User: The target is lysozyme: MQQGYRYERTAPAGKAFAPGFAPELTPADMLSLGVFCGKYMTDCTAEFPASWFENAKLAGDRPDCSLNYFGVRASTPLRVWIEKGWIHPDDPRGWFQWYCRYYSGRRMPVEDRRQVARWRAFRRHAAQIVKNCNPGDPFCRPKQRQALLQWAYDSRIL

The starting nanobody, numbered sequentially: QVQLQESGGGLVQAGGSLRLSCTASGRTSSIGRYGWFRQAPGKEREFVATVPTFGTYTDYADSVKGRFTISRDNAKNTVYLQMNSLKPEDTAVYYCAAALSVRGRDAEYFRYWGQGTQVTVSS

Predicted complex (target, then binder):
Amino acid sequence: MQQGYRYERTAPAGKAFAPGFAPELTPADMLSLGVFCGKYMTDCTAEFPASWFENAKLAGDRPDCSLNYFGVRASTPLRVWIEKGWIHPDDPRGWFQWYCRYYSGRRMPVEDRRQVARWRAFRRHAAQIVKNCNPGDPFCRPKQRQALLQWAYDSRIL
Amino acid sequence: QVQLQESGGGLVQAGGSLRLSCTASGRTSSIGRYGWFRQAPGKEREFVATVPTFGTYTDYADSVKGRFTISRDNAKNTVYLQMNSLKPEDTAVYYCAAALSVRGRDAEYFRYWGQGTQVTVSS
């Protein structure tokens, strides 16, 4: 949680999304299903509605990937993005931090277009699951399925 | 907090059948899978079967495949273990367990446990 960071919410929560941005899971859905080994949002309860955390799977001091819906670490490492300098200074934790704030009604037109484009590009991983797995099989490509959940795609049904 | 309570254990002759039930209460919305484990005297607790709360992909220990069936009734928050063709080596305390993820056999990842129900198979 960045100390002193403030932003305006100019859209109603969960509404007025950019054309073509259609996340399949809300931030609360993702937290309750189990994402990011339970660590990513452990210090964010003051910023977001308490209801998001009522059933959230949050780790203690260390990441705990048994909290992830598929029980595995996702195949897309966050550190690669940090090393390439692609993290926006307002959202230092990456795409999910942007998504939580966007969902809450923050609008940053240039940044939002970039993050929506990144979300749309991740859709190819959903197509790979559909091509190579029986629908809903949690034993088929669980790391890729976990990564999709962390980008708000409901890989449980693919 | 999730509480699990088993029932249906007892004494049965070899070749017979028995159905175990496990009722879950409390904050059950976070549960990704239920499982059954068993522990015979002097042995470590061993995996028997697991069923996810979403989807249909079950998993079984090799020693029970074809004889045991795990199922769930979402309306009743109840998980069942149908045990057929029982053998004396199936004698154990059977434990219901719940985990937050949808896959995996390892007992250490099951966060919630029932108190156990005794199954005794006589020859």
């Amino acid at each position: 949680m960045q100390q002193g960071y403030r932003y305006e919410r100019t859209a109603p929560a969960g509404k007025a999304f950019a054309p073509g941005f259609a996340p399949e899971l809300t931030p609360a859905d993702m937290l309750s299903l189990g994402v990011f080994c339970g660590k990513y949002m452990t210090d964010c309860t003051a910023e977001f509605p308490a209801s998001w955390f009522e059933n959230a799977k949050l780790a203690g001091d260390r990441p705990d990937c048994s909290l992830n819906y598929f029980g595995v670490r996702a195949s897309t490492p966050l550190r690669v993005w940090i090393e390439k300098g692609w993290i926006h200074p307002d959202d230092p934790r990456g795409w999910f931090q942007w998504y939580c704030r966007y969902y809450s009604g923050r609008r940053m037109p240039v940044e939002d277009r970039r993050q929506v484009a990144r979300w749309r590009a991740f859709r190819r991983h959903a197509a790979q699951i559909v091509k190579n797995c029986n629908p809903g099989d949690p034993f088929c490509r669980p790391k890729q399925r976990q990564a999709l959940l962390q980008w708000a795609y409901d890989s449980r049904i693919l | 907090q999730v509480q699990l309570q088993e029932s249906g254990g007892g004494l049965v002759q070899a070749g017979g059948s028995l159905r175990l039930s496990c009722t879950a209460s409390g904050r059950t919305s976070s549960i990704g899978r239920y499982g059954w484990f068993r522990q015979a005297p002097g042995k470590e607790r061993e995996f028997v079967a697991t069923v996810p709360t979403f989807g249909t992909y079950t998993d079984y220990a090799d020693s029970v495949k074809g004889r045991f069936t795990i199922s769930r009734d979402n309306a009743k928050n109840t998980v069942y273990l149908q045990m057929n063709s029982l053998k004396p080596e199936d004698t154990a305390v059977y434990y219901c367990a719940a985990a937050l993820s949808v896959r995996g056999r390892d007992a250490e990842y099951f966060r919630y446990w029932g108190q156990g129900t005794q199954v005794t198979v006589s020859s």

Reply: All structures and binding effects discussed here are computed, not measured.

User: The first step is S101→A in CDR3, where the serine only grazes the target's S66 and N68 through G71. What happens?

Reply: Predicted affinity decreases, and the mutant has no reliable pose. The lost hydroxyl may help shape the loop, though its faint contacts don't establish that. The starting design remains the parent sequence.

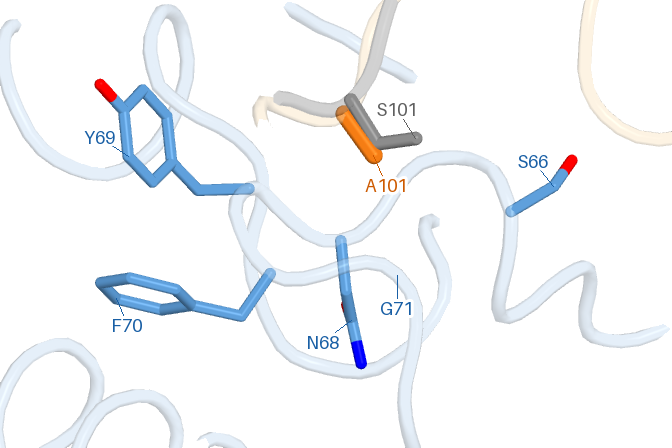
S101→A near target S66 and N68 through G71, with the old side chain gray, the new one orange and target residues blue. Here and below, any dashes link polar atoms that lie close in one sampled model; the description keeps to bonds found in a majority of the models.

User: What about Y57→W in CDR2? This tyrosine lies against the target's G136, D137, P138 and F139.

Reply: The mutant is predicted to bind more weakly, so Y57 stays. Its placement is uncertain, but the larger indole may fit poorly against this stretch of the target.

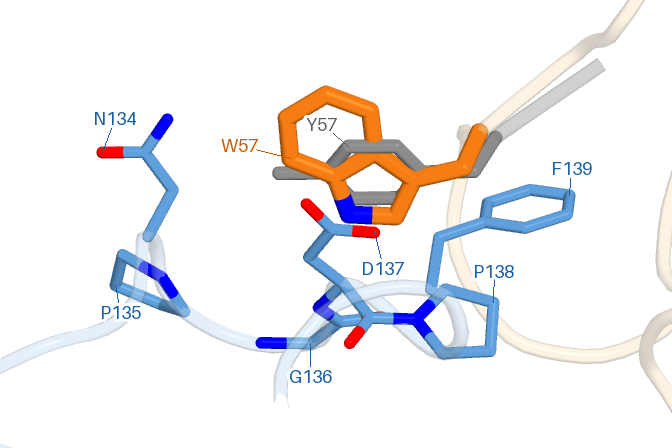
Y57→W beside target residues N134 through F139.

User: A107 in CDR3 makes no lasting contact with the target. How does A107→E fare?

Reply: It is predicted to weaken binding and is dropped. No dependable pose emerges, and the contacts offer no explanation.

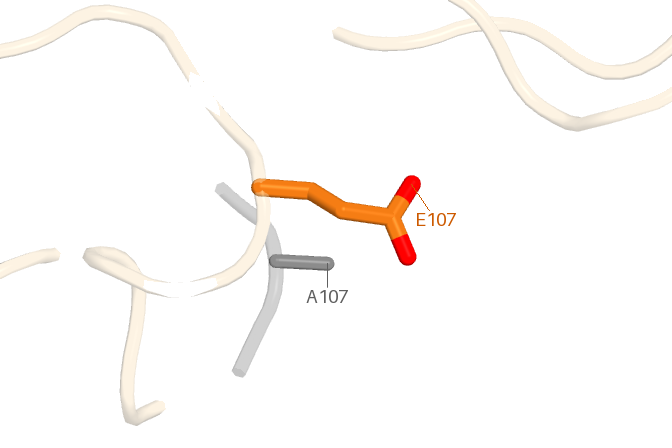
A107→E, with no target residue near enough to draw.

User: In CDR1, R27 hydrogen-bonds to the backbone of the target's E54. What does R27→F do?

Reply: This version is predicted to bind worse, with no clear binding geometry. Phenylalanine may be too rigid and hydrophobic for this polar spot. The parent sequence is unchanged.

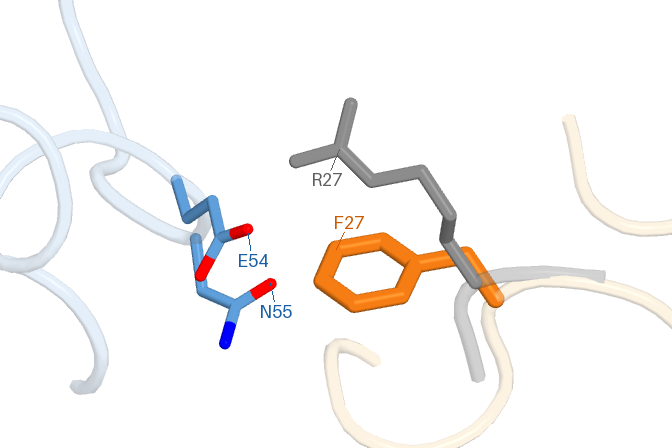
R27→F near target E54 and N55.

User: Next is P52→L in CDR2, where the proline has no consistent contact with the target.

Reply: Predicted affinity increases, and the mutation enters the parent sequence. L52 rests on the target's P138, as the binder's V102 now does too. The binder's R103 leaves target F70 to lie against G71 and hydrogen-bond to its backbone, while the binder's Y57 loses target G136 and D137. Leucine probably supplies a nonpolar surface that reaches the P138 ring.

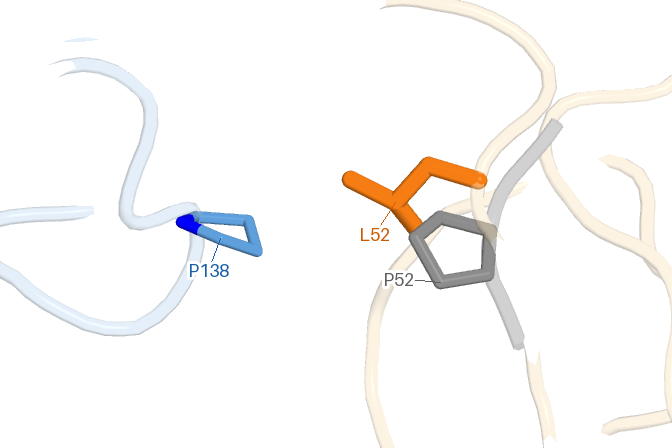
P52→L beside target P138.

User: Also in CDR2, F54 sits against the target's R156 and I157. What comes of F54→V?

Reply: Binding is predicted to weaken, so F54 is retained. Valine keeps target R156 but loses I157, suggesting that it is too small to span both as the flat ring does.

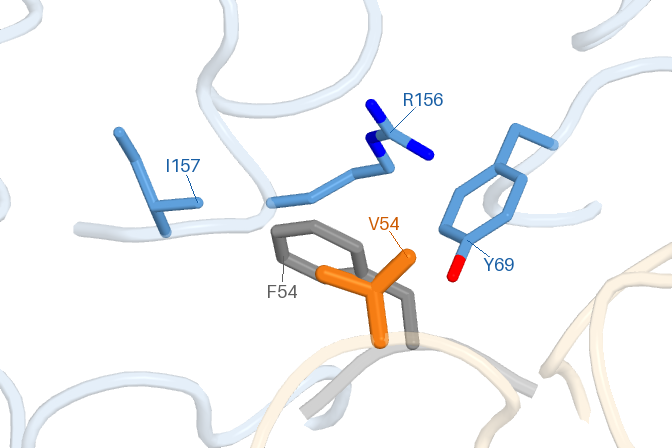
F54→V with target Y69, R156 and I157.

User: V102 in CDR3 forms a backbone-to-backbone hydrogen bond with target Y69 and nestles against Y69, F70 and P138. What about V102→P?

Reply: Predicted affinity decreases sharply, and valine stays. The pose is unresolved, but proline lacks a backbone NH and restricts the loop, either of which could disrupt the pairing with Y69.

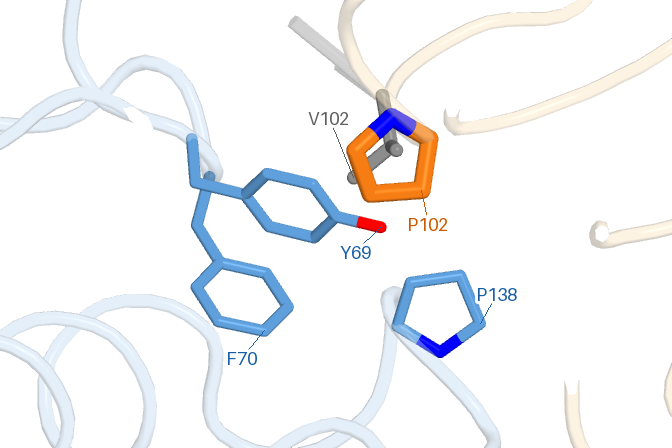
V102→P with target Y69, F70 and P138.

User: And V102→L, replacing that same valine against target Y69, F70 and P138?

Reply: It is predicted to bind far more weakly, cannot be placed with confidence, and is discarded. Leucine keeps the backbone NH, so that group alone is not enough. The site probably favors valine's compact, branched shape.

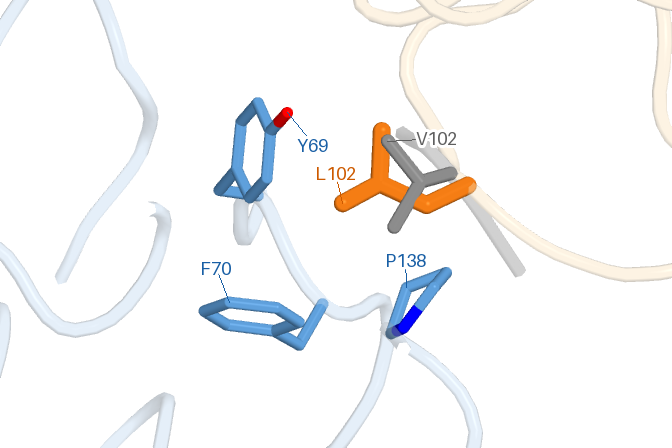
V102→L laid onto the earlier design's pose, with target Y69, F70 and P138.

User: Back in CDR2, L52 leans on target P138. What does L52→K give?

Reply: A large decrease in predicted affinity, with no trustworthy pose. A charged side chain likely suits the nonpolar proline ring poorly. The parent sequence keeps L52.

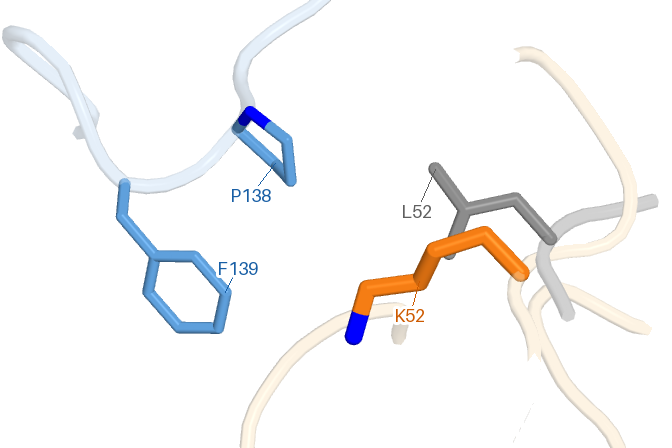
L52→K near target P138 and F139.

User: The next step is L52→S/G104→K. The leucine contacts target P138, while G104 in CDR3 only brushes target F139.

Reply: The pair is predicted to bind much worse, and neither mutation is kept. Serine may give up the nonpolar contact, and lysine may crowd or strain CDR3. The pose is uncertain, and the two effects cannot be separated.

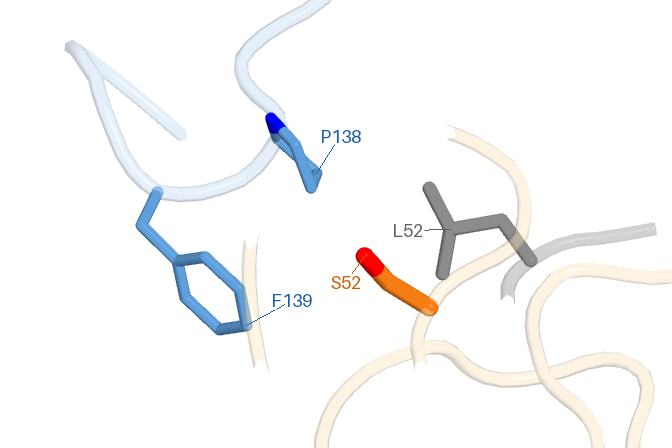
L52→S near target P138 and F139.

User: What about F54→L, replacing the ring that lies on target R156 and I157?

Reply: It is predicted to weaken binding greatly and is set aside. With valine also falling short, the aromatic face seems to matter more than hydrophobicity alone. Lacking a credible pose, I can't say why leucine loses so much.

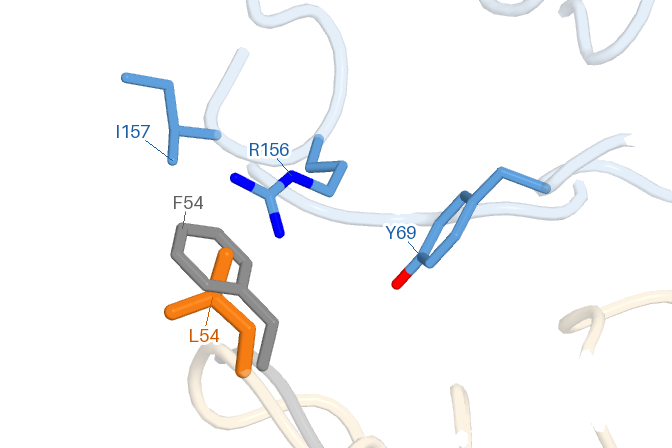
F54→L with target Y69, R156 and I157.

User: Now R27→K/S30→T in CDR1. In the parent sequence, R27 hydrogen-bonds to the backbone of target E54 and A56 and touches N55. S30's backbone hydrogen-bonds to target K57.

Reply: This design is predicted to bind much more tightly and becomes the parent sequence. K27 loses both hydrogen bonds but stays against target N55. T30 keeps the backbone bond and adds packing against target N55 and K57. Elsewhere, the binder's Y57 loses target P138. Threonine's extra methyl may make a snugger fit, but neither mutation is tested alone, so the credit belongs to the pair.

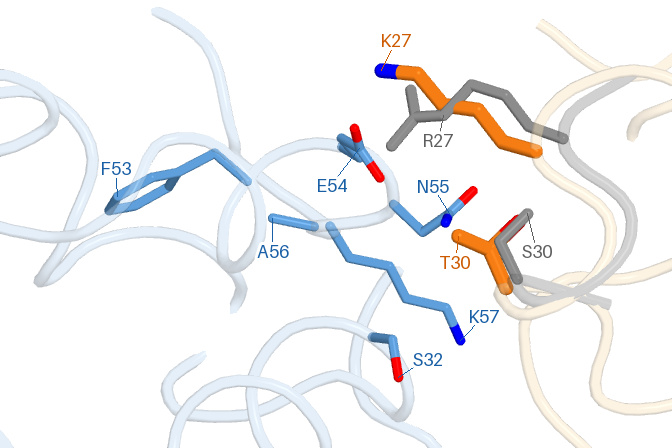
R27→K/S30→T with target S32 and F53 through K57.

User: How about G32→I/V102→I? The binder's G32, in CDR1, hardly reaches target Y69. V102 pairs with Y69's backbone and contacts Y69, F70 and P138.

Reply: Predicted affinity decreases steeply, and both mutations are dropped. No convincing pose is found. Added bulk near Y69 could cause crowding, but either isoleucine, or both, might be responsible.

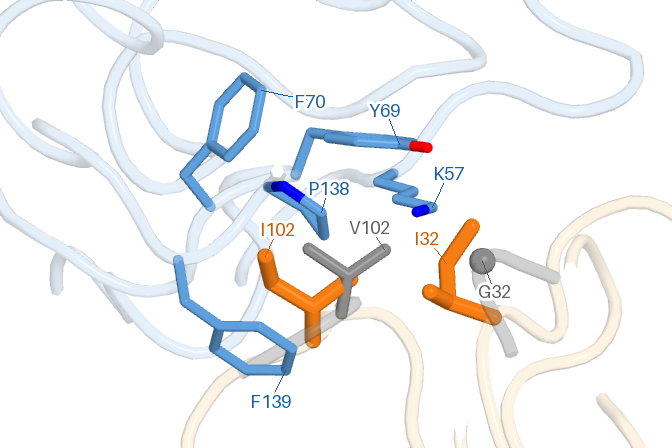
G32→I/V102→I with target K57, Y69, F70, P138 and F139.

User: What does G32→A do, at that same glycine just skimming target Y69?

Reply: It is predicted to strengthen binding and joins the parent sequence. A32 now packs against Y69, while the binder's R103 loses a contact with target V72. A single methyl probably fills a small gap beside the ring, and alanine may also steady the loop.

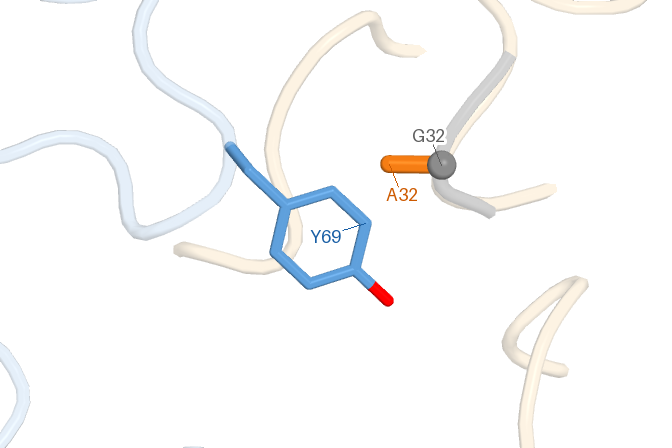
G32→A beside target Y69.

User: R103 in CDR3 lies against target G71 and hydrogen-bonds to its backbone. What happens with R103→Y?

Reply: The mutant is predicted to bind worse, so R103 stays. Tyrosine loses the hydrogen bond and makes only glancing contact with target F70 and G71. Arginine's flexible reach and hydrogen-bond donors probably suit that backbone better.

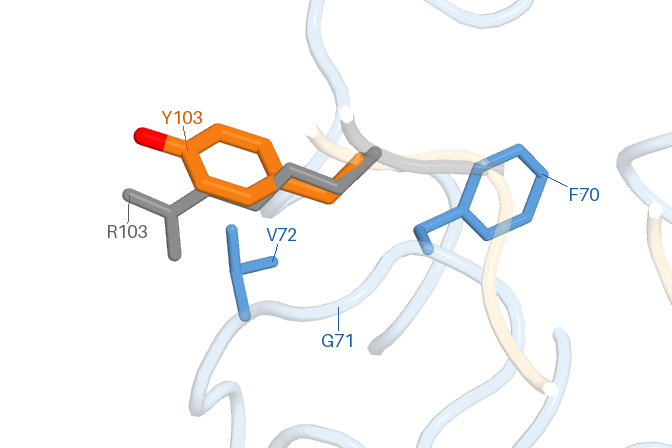
R103→Y with target F70, G71 and V72.

User: Which design is best overall?

Reply: The one carrying R27→K/S30→T/G32→A/P52→L. It is predicted to bind far better than the starting design, with a confidently modelled interface.

Its sequence is: QVQLQESGGGLVQAGGSLRLSCTASGKTSTIARYGWFRQAPGKEREFVATVLTFGTYTDYADSVKGRFTISRDNAKNTVYLQMNSLKPEDTAVYYCAAALSVRGRDAEYFRYWGQGTQVTVSS

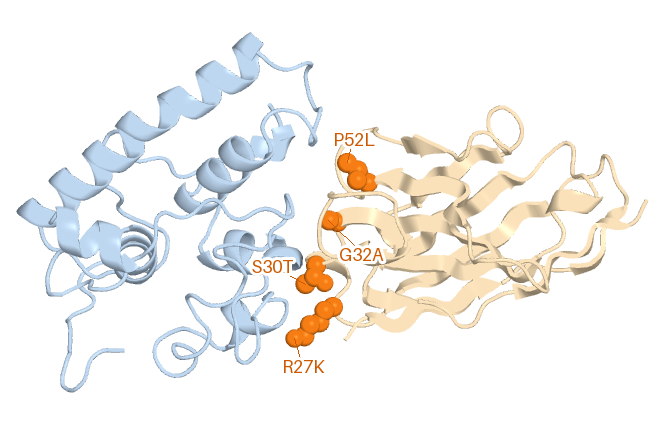
The final complex, with the target pale blue, the binder pale orange and side chains that differ from the start as orange spheres.

User: What does this target want from a binder?

Reply: The predictions favor closely fitted nonpolar side chains around the target's Y69, F70 and P138. On the binder, that means a small alanine at 32, leucine at 52, and valine at 102 with its backbone paired to Y69. They also favor phenylalanine at 54 across target R156 and I157, tyrosine at 57 against target F139, arginine at 103 bonding to target G71, and K27 with T30 along target N55 and K57.

The modelled interface also includes binder contacts that no step probes directly. S29 hydrogen-bonds to target S32, L100 holds target K57 through packing and a backbone bond, and R111 forms a salt bridge with target D64 and a hydrogen bond with S66.

On the binder, the predictions argue against proline or extra bulk at 102, lysine at 52, aliphatic replacements at 54, tryptophan at 57, phenylalanine at 27 and tyrosine at 103. They also favor leaving S101 and A107 as they are, even though both make little or no contact.